Researcher: The target is the chemotaxis protein CheY from Mesorhizobium: MEGPKLRDYSILIAEDDYTFALELRDAFVTEGAKVIHPPDTIEDTLDVIMSSSSIDGAVLSVNLQGEATFAAAEHLVRRQIPFVFLESLNSSDIPDSFKGIDRFKKSIDIAHLIEVMESLVSA

The starting minibinder is: SEEERLERRVAFARAQARDQWERVVPYPEENSEAREPLVAVLKALVEELQELKEELREVRARNAAERGQ

Co-folded model of the target and the binder:
């Protein structure tokens, strides 16, 4: 296996399922990422985006606590931070304005997600 | 109301899961003996939270149907 794919990149993970959030965090940390404290609401996510001087990439669940995260996605776009969406069965429909943003179901192979993130943050 | 009481239970269970998550993350994954009991508690809290969220969804659906009569 090649060296750490995400060495020293700061990755925001916004996910309100704490078991899955831990799986994501562990996998990203294993690949050398610095995982930014995991917000589980849209409000906390916005606070992190606005207060953090360095976010290299993000993994953003479409909904947090039942609320859509598209305001946070708009801020990520404005800051030119690459990100992907995670969807569940009950996720809000993603607006067409985010058509070019990769989206994955939460059943995704996390190793594949990391490969996508590596490609996005290194571009 | 039934909905309001359940909303408070969901909020409390969420806070418990968040607090437990914060207890797990300082332990590196390779320190599994110290970490595993904390992860087990986290999984149980998340399961309880998901059950409460599902119950809340069901109560809200029933309440919406009653208002639509």
């Amino acid at each position: 296996m090649e060296g750490p794919k995400l060495r020293d990149y700061s990755i925001l993970i916004a996910e309100d399922d704490y078991t899955f959030a831990l799986e994501l965090r562990d996998a990203f940390v294993t690949e050398g990422a610095k995982v930014i404290h995991p917000p589980d609401t849209i409000e906390d996510t916005l606070d992190v985006i606005m207060s953090s001087s360095s976010i290299d990439g993000a993994v953003l669940s479409v909904n947090l606590q039942g609320e859509a995260t598209f305001a946070a996605a708009e801020h990520l776009v404005r800051r030119q931070i690459p990100f992907v969406f995670l969807e569940s069965l009950n996720s809000s429909d993603i607006p067409d304005s985010f058509k070019g943003i990769d989206r994955f179901k939460k059943s995704i192979d996390i190793a594949h997600l990391i490969e996508v993130m590596e490609s996005l943050v290194s571009a | 109301s039934e909905e309001e009481r359940l909303e408070r239970r969901v909020a409390f269970a969420r806070a418990q899961a968040r607090d437990q998550w914060e207890r797990v993350v300082p332990y590196p994954e390779e320190n599994s003996e110290a970490r595993e009991p904390l992860v087990a508690v986290l999984k149980a809290l998340v399961e309880e939270l998901q059950e409460l969220k599902e119950e809340l969804r069901e109560v809200r659906a029933r309440n919406a149907a009653e208002r639509g009569q």

Modeller: All structures and binding effects here are predicted, not measured.

Researcher: Is the binder mutant Glu29→Asn/Leu42→Ile/Arg57→Thr predicted to be beneficial, detrimental or neutral?

Modeller: Strongly detrimental. Asn29 hydrogen-bonds to target Asp26 and Thr30, and Ile42 meets target Tyr18, but binder Lys53 loses its salt bridge to target Asp16. These contacts don't readily explain so large a drop.

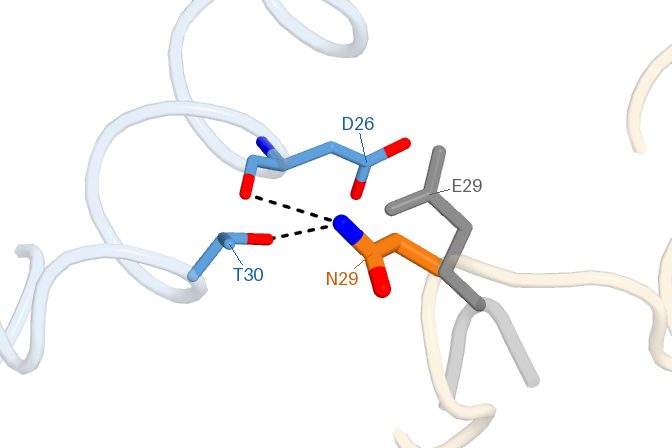
Glu29→Asn beside target Asp26 and Thr30, with the old side chain gray, the new orange and target residues blue. Throughout, dashed lines are the polar contacts of just the one model drawn; the text goes by what most predictions agree on, which may be fewer bonds.

Researcher: What is the computed effect of Ala17→Val/Glu29→Leu/Gln50→Met?

Modeller: Positive, making this the current lead. Leu29 removes a negative charge beside target Asp26 and reaches target Val29. Met50 adds contact with target Asp17, while Val17 stays against target Tyr18. Less repulsion and more packing plausibly help, though no mutation is isolated.

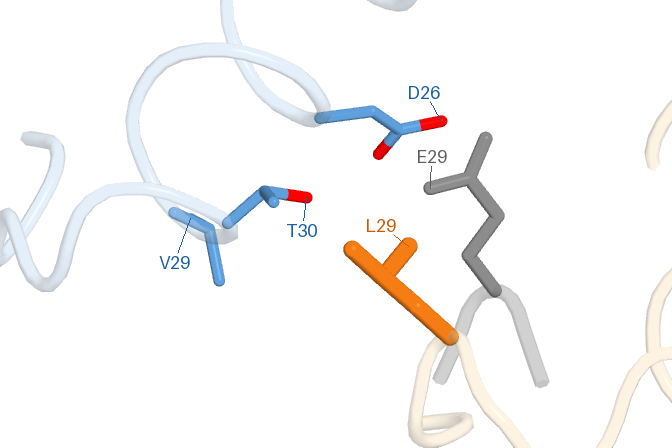
Glu29→Leu with target Asp26, Val29 and Thr30.

Researcher: Is Lys43→Val/Lys53→Arg expected to keep, gain or lose binding?

Modeller: Likely to lose a great deal. In the current lead, Lys43 rests against target Thr19 and Lys53 hydrogen-bonds to target Gln65. The mutant cannot be placed reliably, so the cause is unclear.

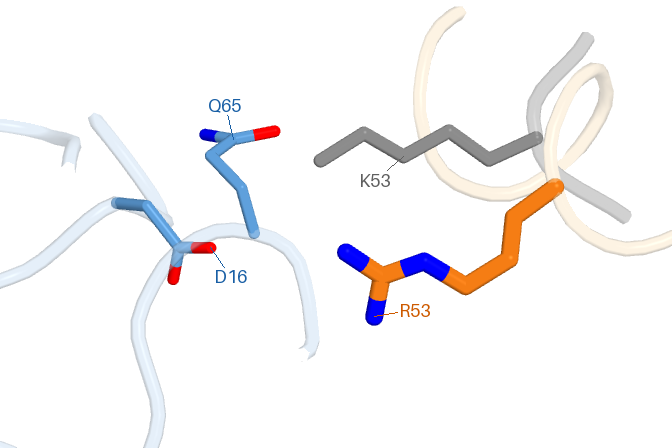
Lys53→Arg overlaid on the earlier design's pose, with target Asp16 and Gln65.

Researcher: Would Val24→Ile/Val46→Asn make a poorer binder?

Modeller: No, a better one by prediction, and it becomes the current lead. Val46 only packed against target Tyr18; Asn46 also hydrogen-bonds to that residue's backbone and to target Asp17 and Thr19. An amide seems to suit this polar patch, although Ile24, still against target Leu22, may contribute.

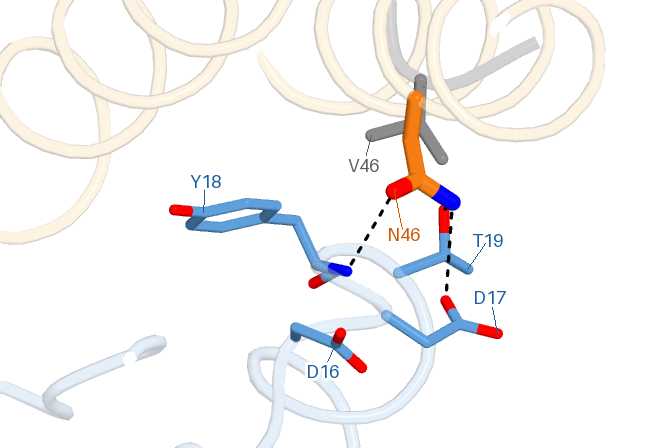
Val46→Asn with target Asp16, Asp17, Tyr18 and Thr19.

Researcher: Is predicted binding preserved with Glu22→Arg/Leu29→Gly?

Modeller: No, it's reduced. Arg22 loses the glutamate's hydrogen bond to target His37, and Gly29 gives up the leucine's packing against target Asp26, Val29 and Thr30. Either loss could matter.

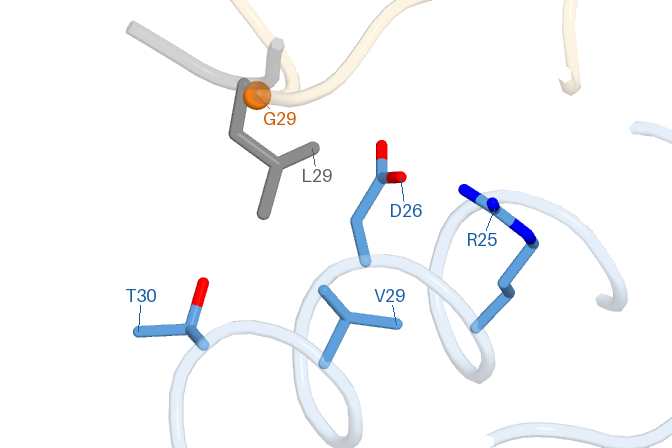
Leu29→Gly with target Arg25, Asp26, Val29 and Thr30.

Researcher: Where does Arg35→Asn/Met50→Lys fall: stronger binder, weaker binder or no change?

Modeller: A much weaker binder, as modelled. Arg35 pairs with target Asp26 despite the like charge of target Arg25 nearby; Asn35 makes no lasting contact. Lys50 gains a salt bridge to target Asp17, which apparently doesn't compensate.

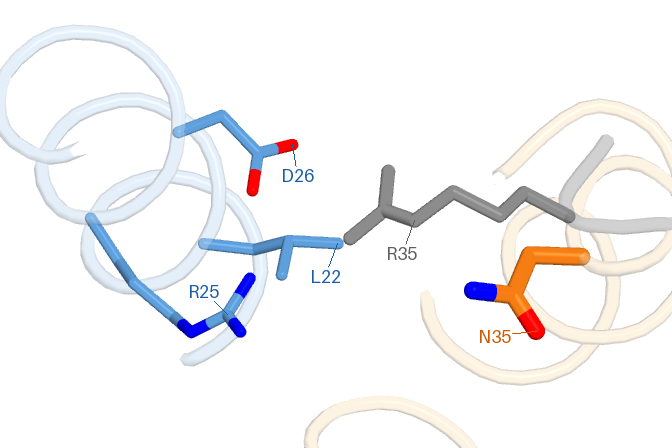
Arg35→Asn with target Leu22, Arg25 and Asp26.

Researcher: Which label fits Glu33→Pro/Lys53→Arg: beneficial, detrimental or neutral?

Modeller: Beneficial in the predictions, so this is now the current lead. Arg53 trades the lysine's salt bridge with target Asp16 for one with target Asp40, and packs against target Gln65 while keeping that hydrogen bond. Pro33 lies off the interface but might steady the start of the second helix. The earlier loss with Arg53 now points toward Val43, though the background differed.

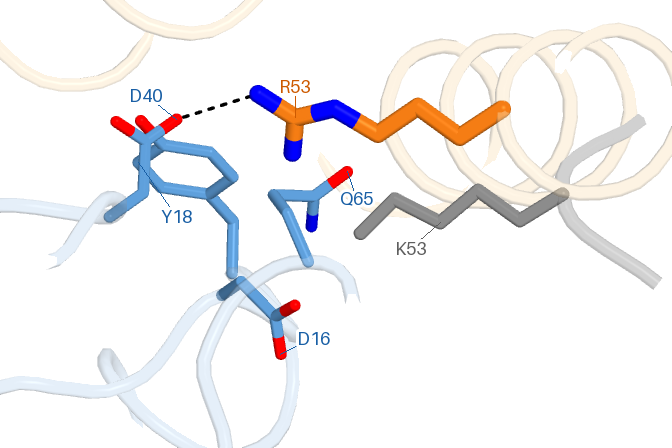
Lys53→Arg with target Asp16, Tyr18, Asp40 and Gln65.

Researcher: What is the predicted effect of Glu22→Asp/Lys43→Arg?

Modeller: Neutral, so neither mutation is kept. Asp22 gains a hydrogen bond to target His37 as binder Trp21 loses its own, perhaps an even trade. Arg43 lies against target Thr19 as the lysine did.

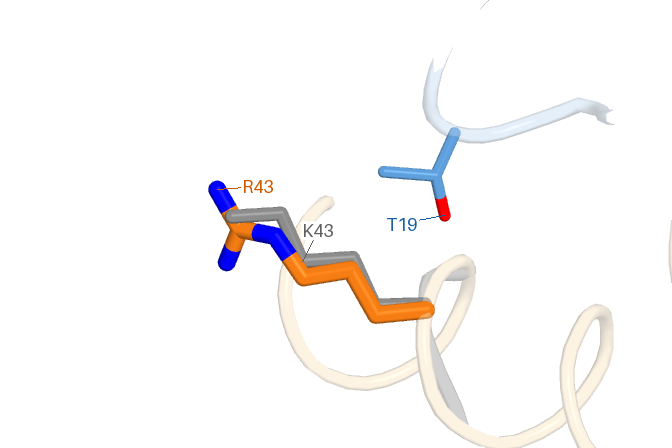
Lys43→Arg with target Thr19.

Researcher: Should I expect Arg35→Asn/Leu42→Asn to keep, gain or lose binding?

Modeller: Expect a heavy loss, with no dependable bound arrangement. The mutations remove the arginine that pairs with target Asp26 and the leucine that touches target Leu22. Asparagine probably suits that hydrophobic spot poorly.

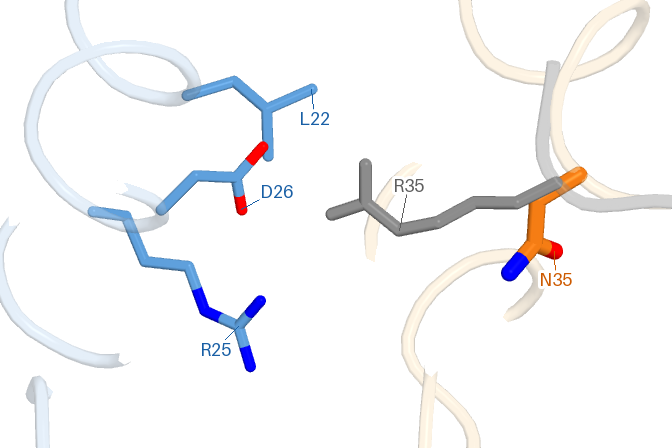
Arg35→Asn overlaid on the earlier design's pose, with target Leu22, Arg25 and Asp26.

Researcher: Suppose Val17→Ser/Leu49→Glu were present. Would the binder be poorer?

Modeller: Yes, it is predicted to be. Ser17 still touches target Tyr18, but Glu49 only grazes the ring that the leucine packed against, and brings negative charge near target Asp16. Binder Arg18 also loses its hydrogen bonds to target Tyr18 and His37.

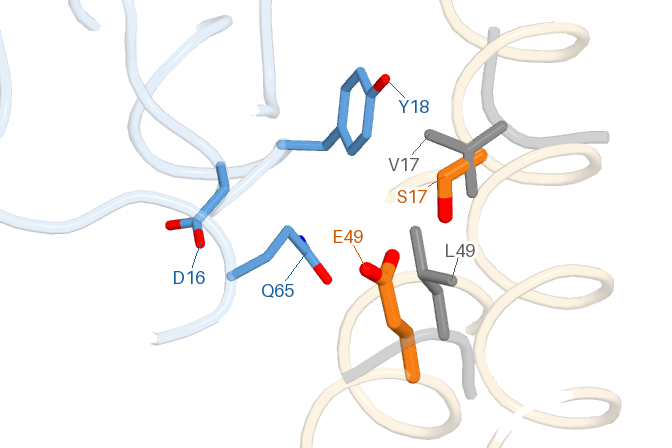
Leu49→Glu and Val17→Ser with target Asp16, Tyr18 and Gln65.

Researcher: Does Val25→Gly/Asn46→Trp/Arg53→Lys preserve binding?

Modeller: No, predicted binding falls sharply, and the mutant's placement is uncertain. Tryptophan probably cannot reproduce Asn46's hydrogen bonds, glycine has no side chain to lay against target Arg25, and lysine may not reach target Asp40. Their shares can't be separated.

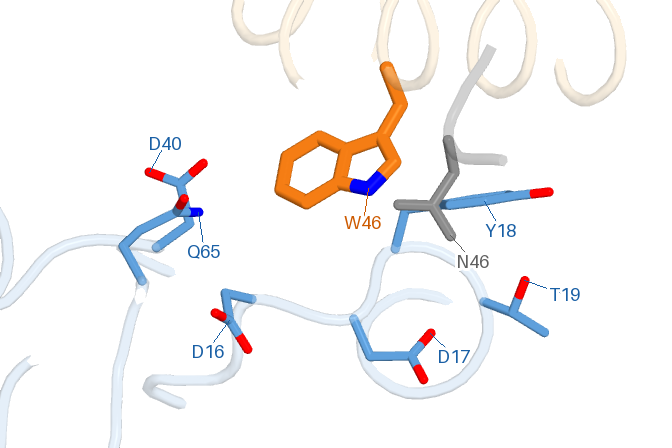
Asn46→Trp with target Asp16, Asp17, Tyr18, Thr19, Asp40 and Gln65.

Researcher: How would you sort Arg35→Leu/Val39→Ile/Arg53→Ser: stronger, weaker or unchanged?

Modeller: Computed to be far weaker. Ile39 keeps the valine's contact with target Leu22, but Leu35 and Ser53 forfeit the salt bridges to target Asp26 and Asp40. Losing both charge pairs is a likely reason.

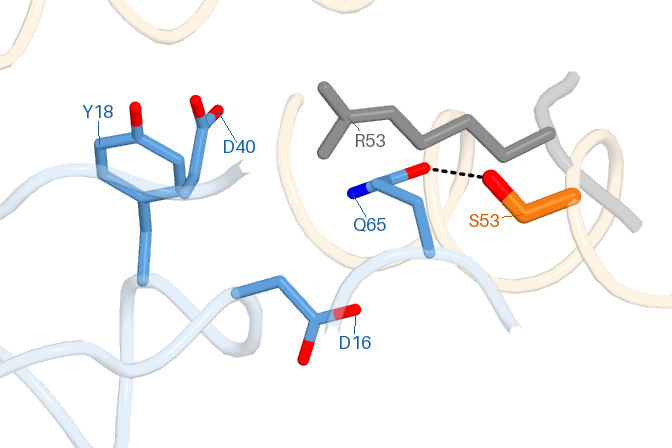
Arg53→Ser with target Asp16, Tyr18, Asp40 and Gln65.

Researcher: Would you call Arg18→Met/Trp21→Tyr/Lys43→Arg beneficial, detrimental or neutral?

Modeller: Detrimental, by prediction. Met18 still touches target Tyr18 but lacks the arginine's hydrogen bonds to target Tyr18, His37 and the Pro38 backbone. Tyr21 loses the tryptophan's contacts with target Arg25 and His37. Arg43 stays against target Thr19 and seems the least likely cause.

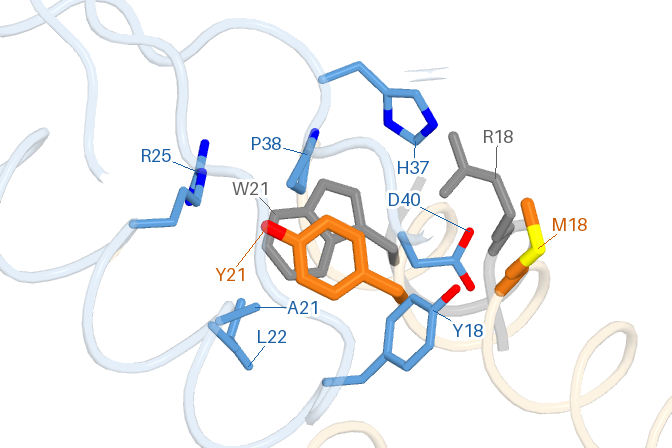
Trp21→Tyr and Arg18→Met with target Tyr18, Arg25, His37 and Pro38.

Researcher: What effect is expected from Trp21→Leu/Lys43→Arg/Met50→Lys?

Modeller: Negative. Trp21 spans target Tyr18, Ala21, Leu22, Arg25, His37 and Pro38, whereas Leu21 reaches only the histidine. Arg43 keeps its contact and Lys50 pairs with target Asp17, so lost packing is the likelier explanation.

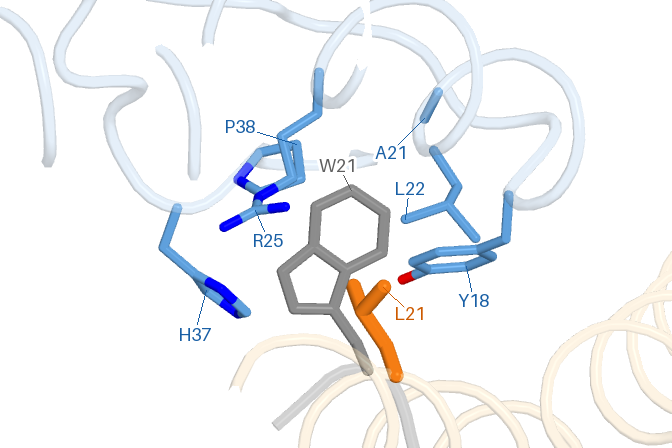
Trp21→Leu with target Tyr18, Ala21, Leu22, Arg25, His37 and Pro38.

Researcher: Is Trp21→Tyr/Asn46→Thr expected to keep, gain or lose binding?

Modeller: Likely to lose binding. Tyr21 no longer reaches target Ala21, Arg25 or Pro38. Thr46 keeps the hydrogen bond to target Thr19 but drops those to target Asp17 and the Tyr18 backbone. Both replacements may be too small.

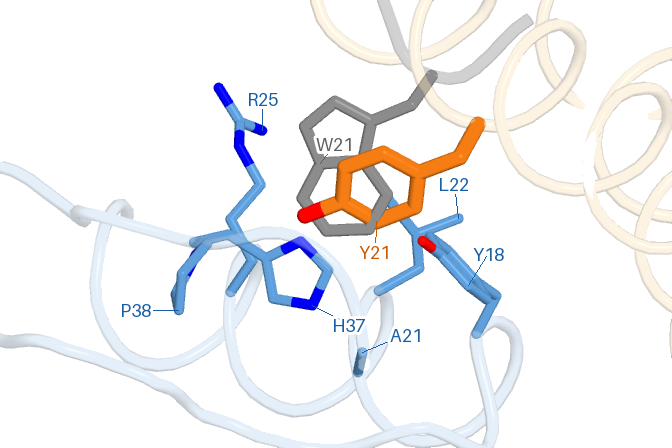
Trp21→Tyr with target Tyr18, Ala21, Leu22, Arg25, His37 and Pro38.

Researcher: With Arg18→Tyr/Trp21→Ser/Asn46→Gln, would predicted binding be poorer?

Modeller: Yes, far poorer. The new tyrosine and serine touch only target Tyr18, abandoning target His37 and Pro38. Gln46 keeps the backbone hydrogen bond but loses those to target Asp17 and Thr19, suggesting that the amide's reach matters.

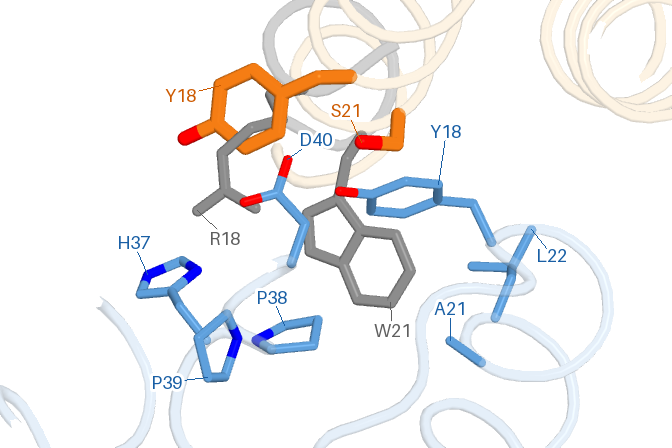
Trp21→Ser and Arg18→Tyr with target Tyr18, Leu22, His37 and Pro38.

Researcher: Is binding preserved in the Val17→Trp/Trp21→Val mutant?

Modeller: No, modelled binding is greatly reduced, and no trustworthy complex emerges. Val21 presumably cannot cover the tryptophan's broad patch, while Trp17 may crowd target Tyr18 where valine fitted.

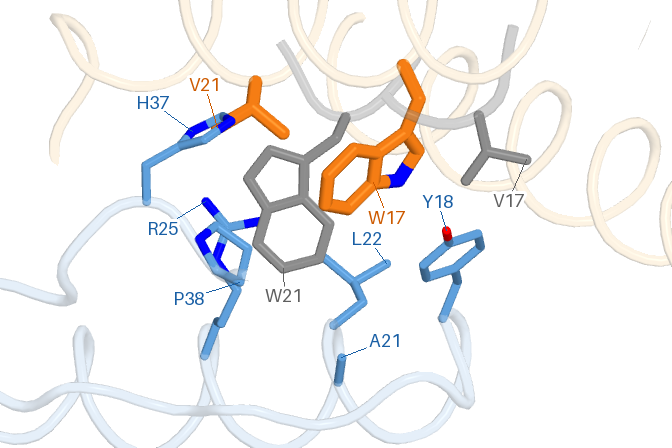
Trp21→Val and Val17→Trp with target Tyr18, Ala21, Leu22, Arg25, His37 and Pro38.

Researcher: Which design is best overall?

Modeller: The current lead, carrying Ala17→Val/Val24→Ile/Glu29→Leu/Glu33→Pro/Val46→Asn/Gln50→Met/Lys53→Arg. It has a confidently modelled interface and is predicted to bind far better than the start: SEEERLERRVAFARAQVRDQWERIVPYPLENSPAREPLVAVLKALNEELMELREELREVRARNAAERGQ

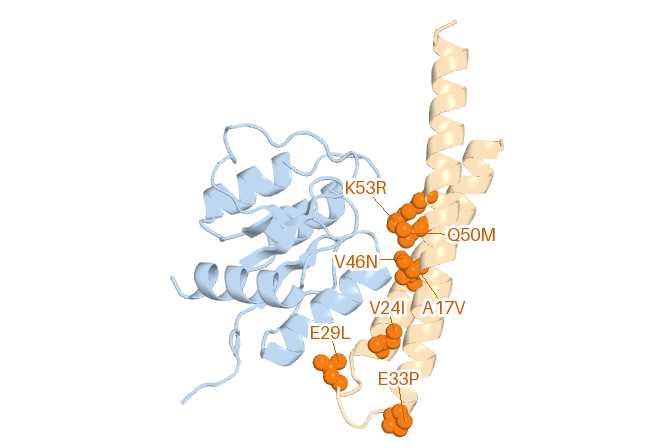
The final complex, with the target pale blue, the binder pale orange and side chains that differ from the start as orange spheres.

Researcher: What does this target want from a binder?

Modeller: The predictions favor a hydrophobic center bordered by well-matched polar groups, though every mutant combines changes, so individual roles are inferred. On the binder's first helix, they favor a broad Trp21 and a hydrogen-bonding Arg18 around target Tyr18, His37 and Pro38. Nonpolar binder residues 17 and 49 flank target Tyr18, while 24, 39 and 42 cover target Leu22. In the binder's loop, Leu29 appears preferable to an acid beside target Asp26.

On the second helix, they favor Asn46 for hydrogen bonds along target Asp17 to Thr19, Arg35 and Arg53 to pair with target Asp26 and Asp40, and a long basic side chain at 43. They argue against shrinking binder Trp21, resizing Asn46, replacing these arginines with uncharged residues, or putting polar groups or glycine where nonpolar side chains pack.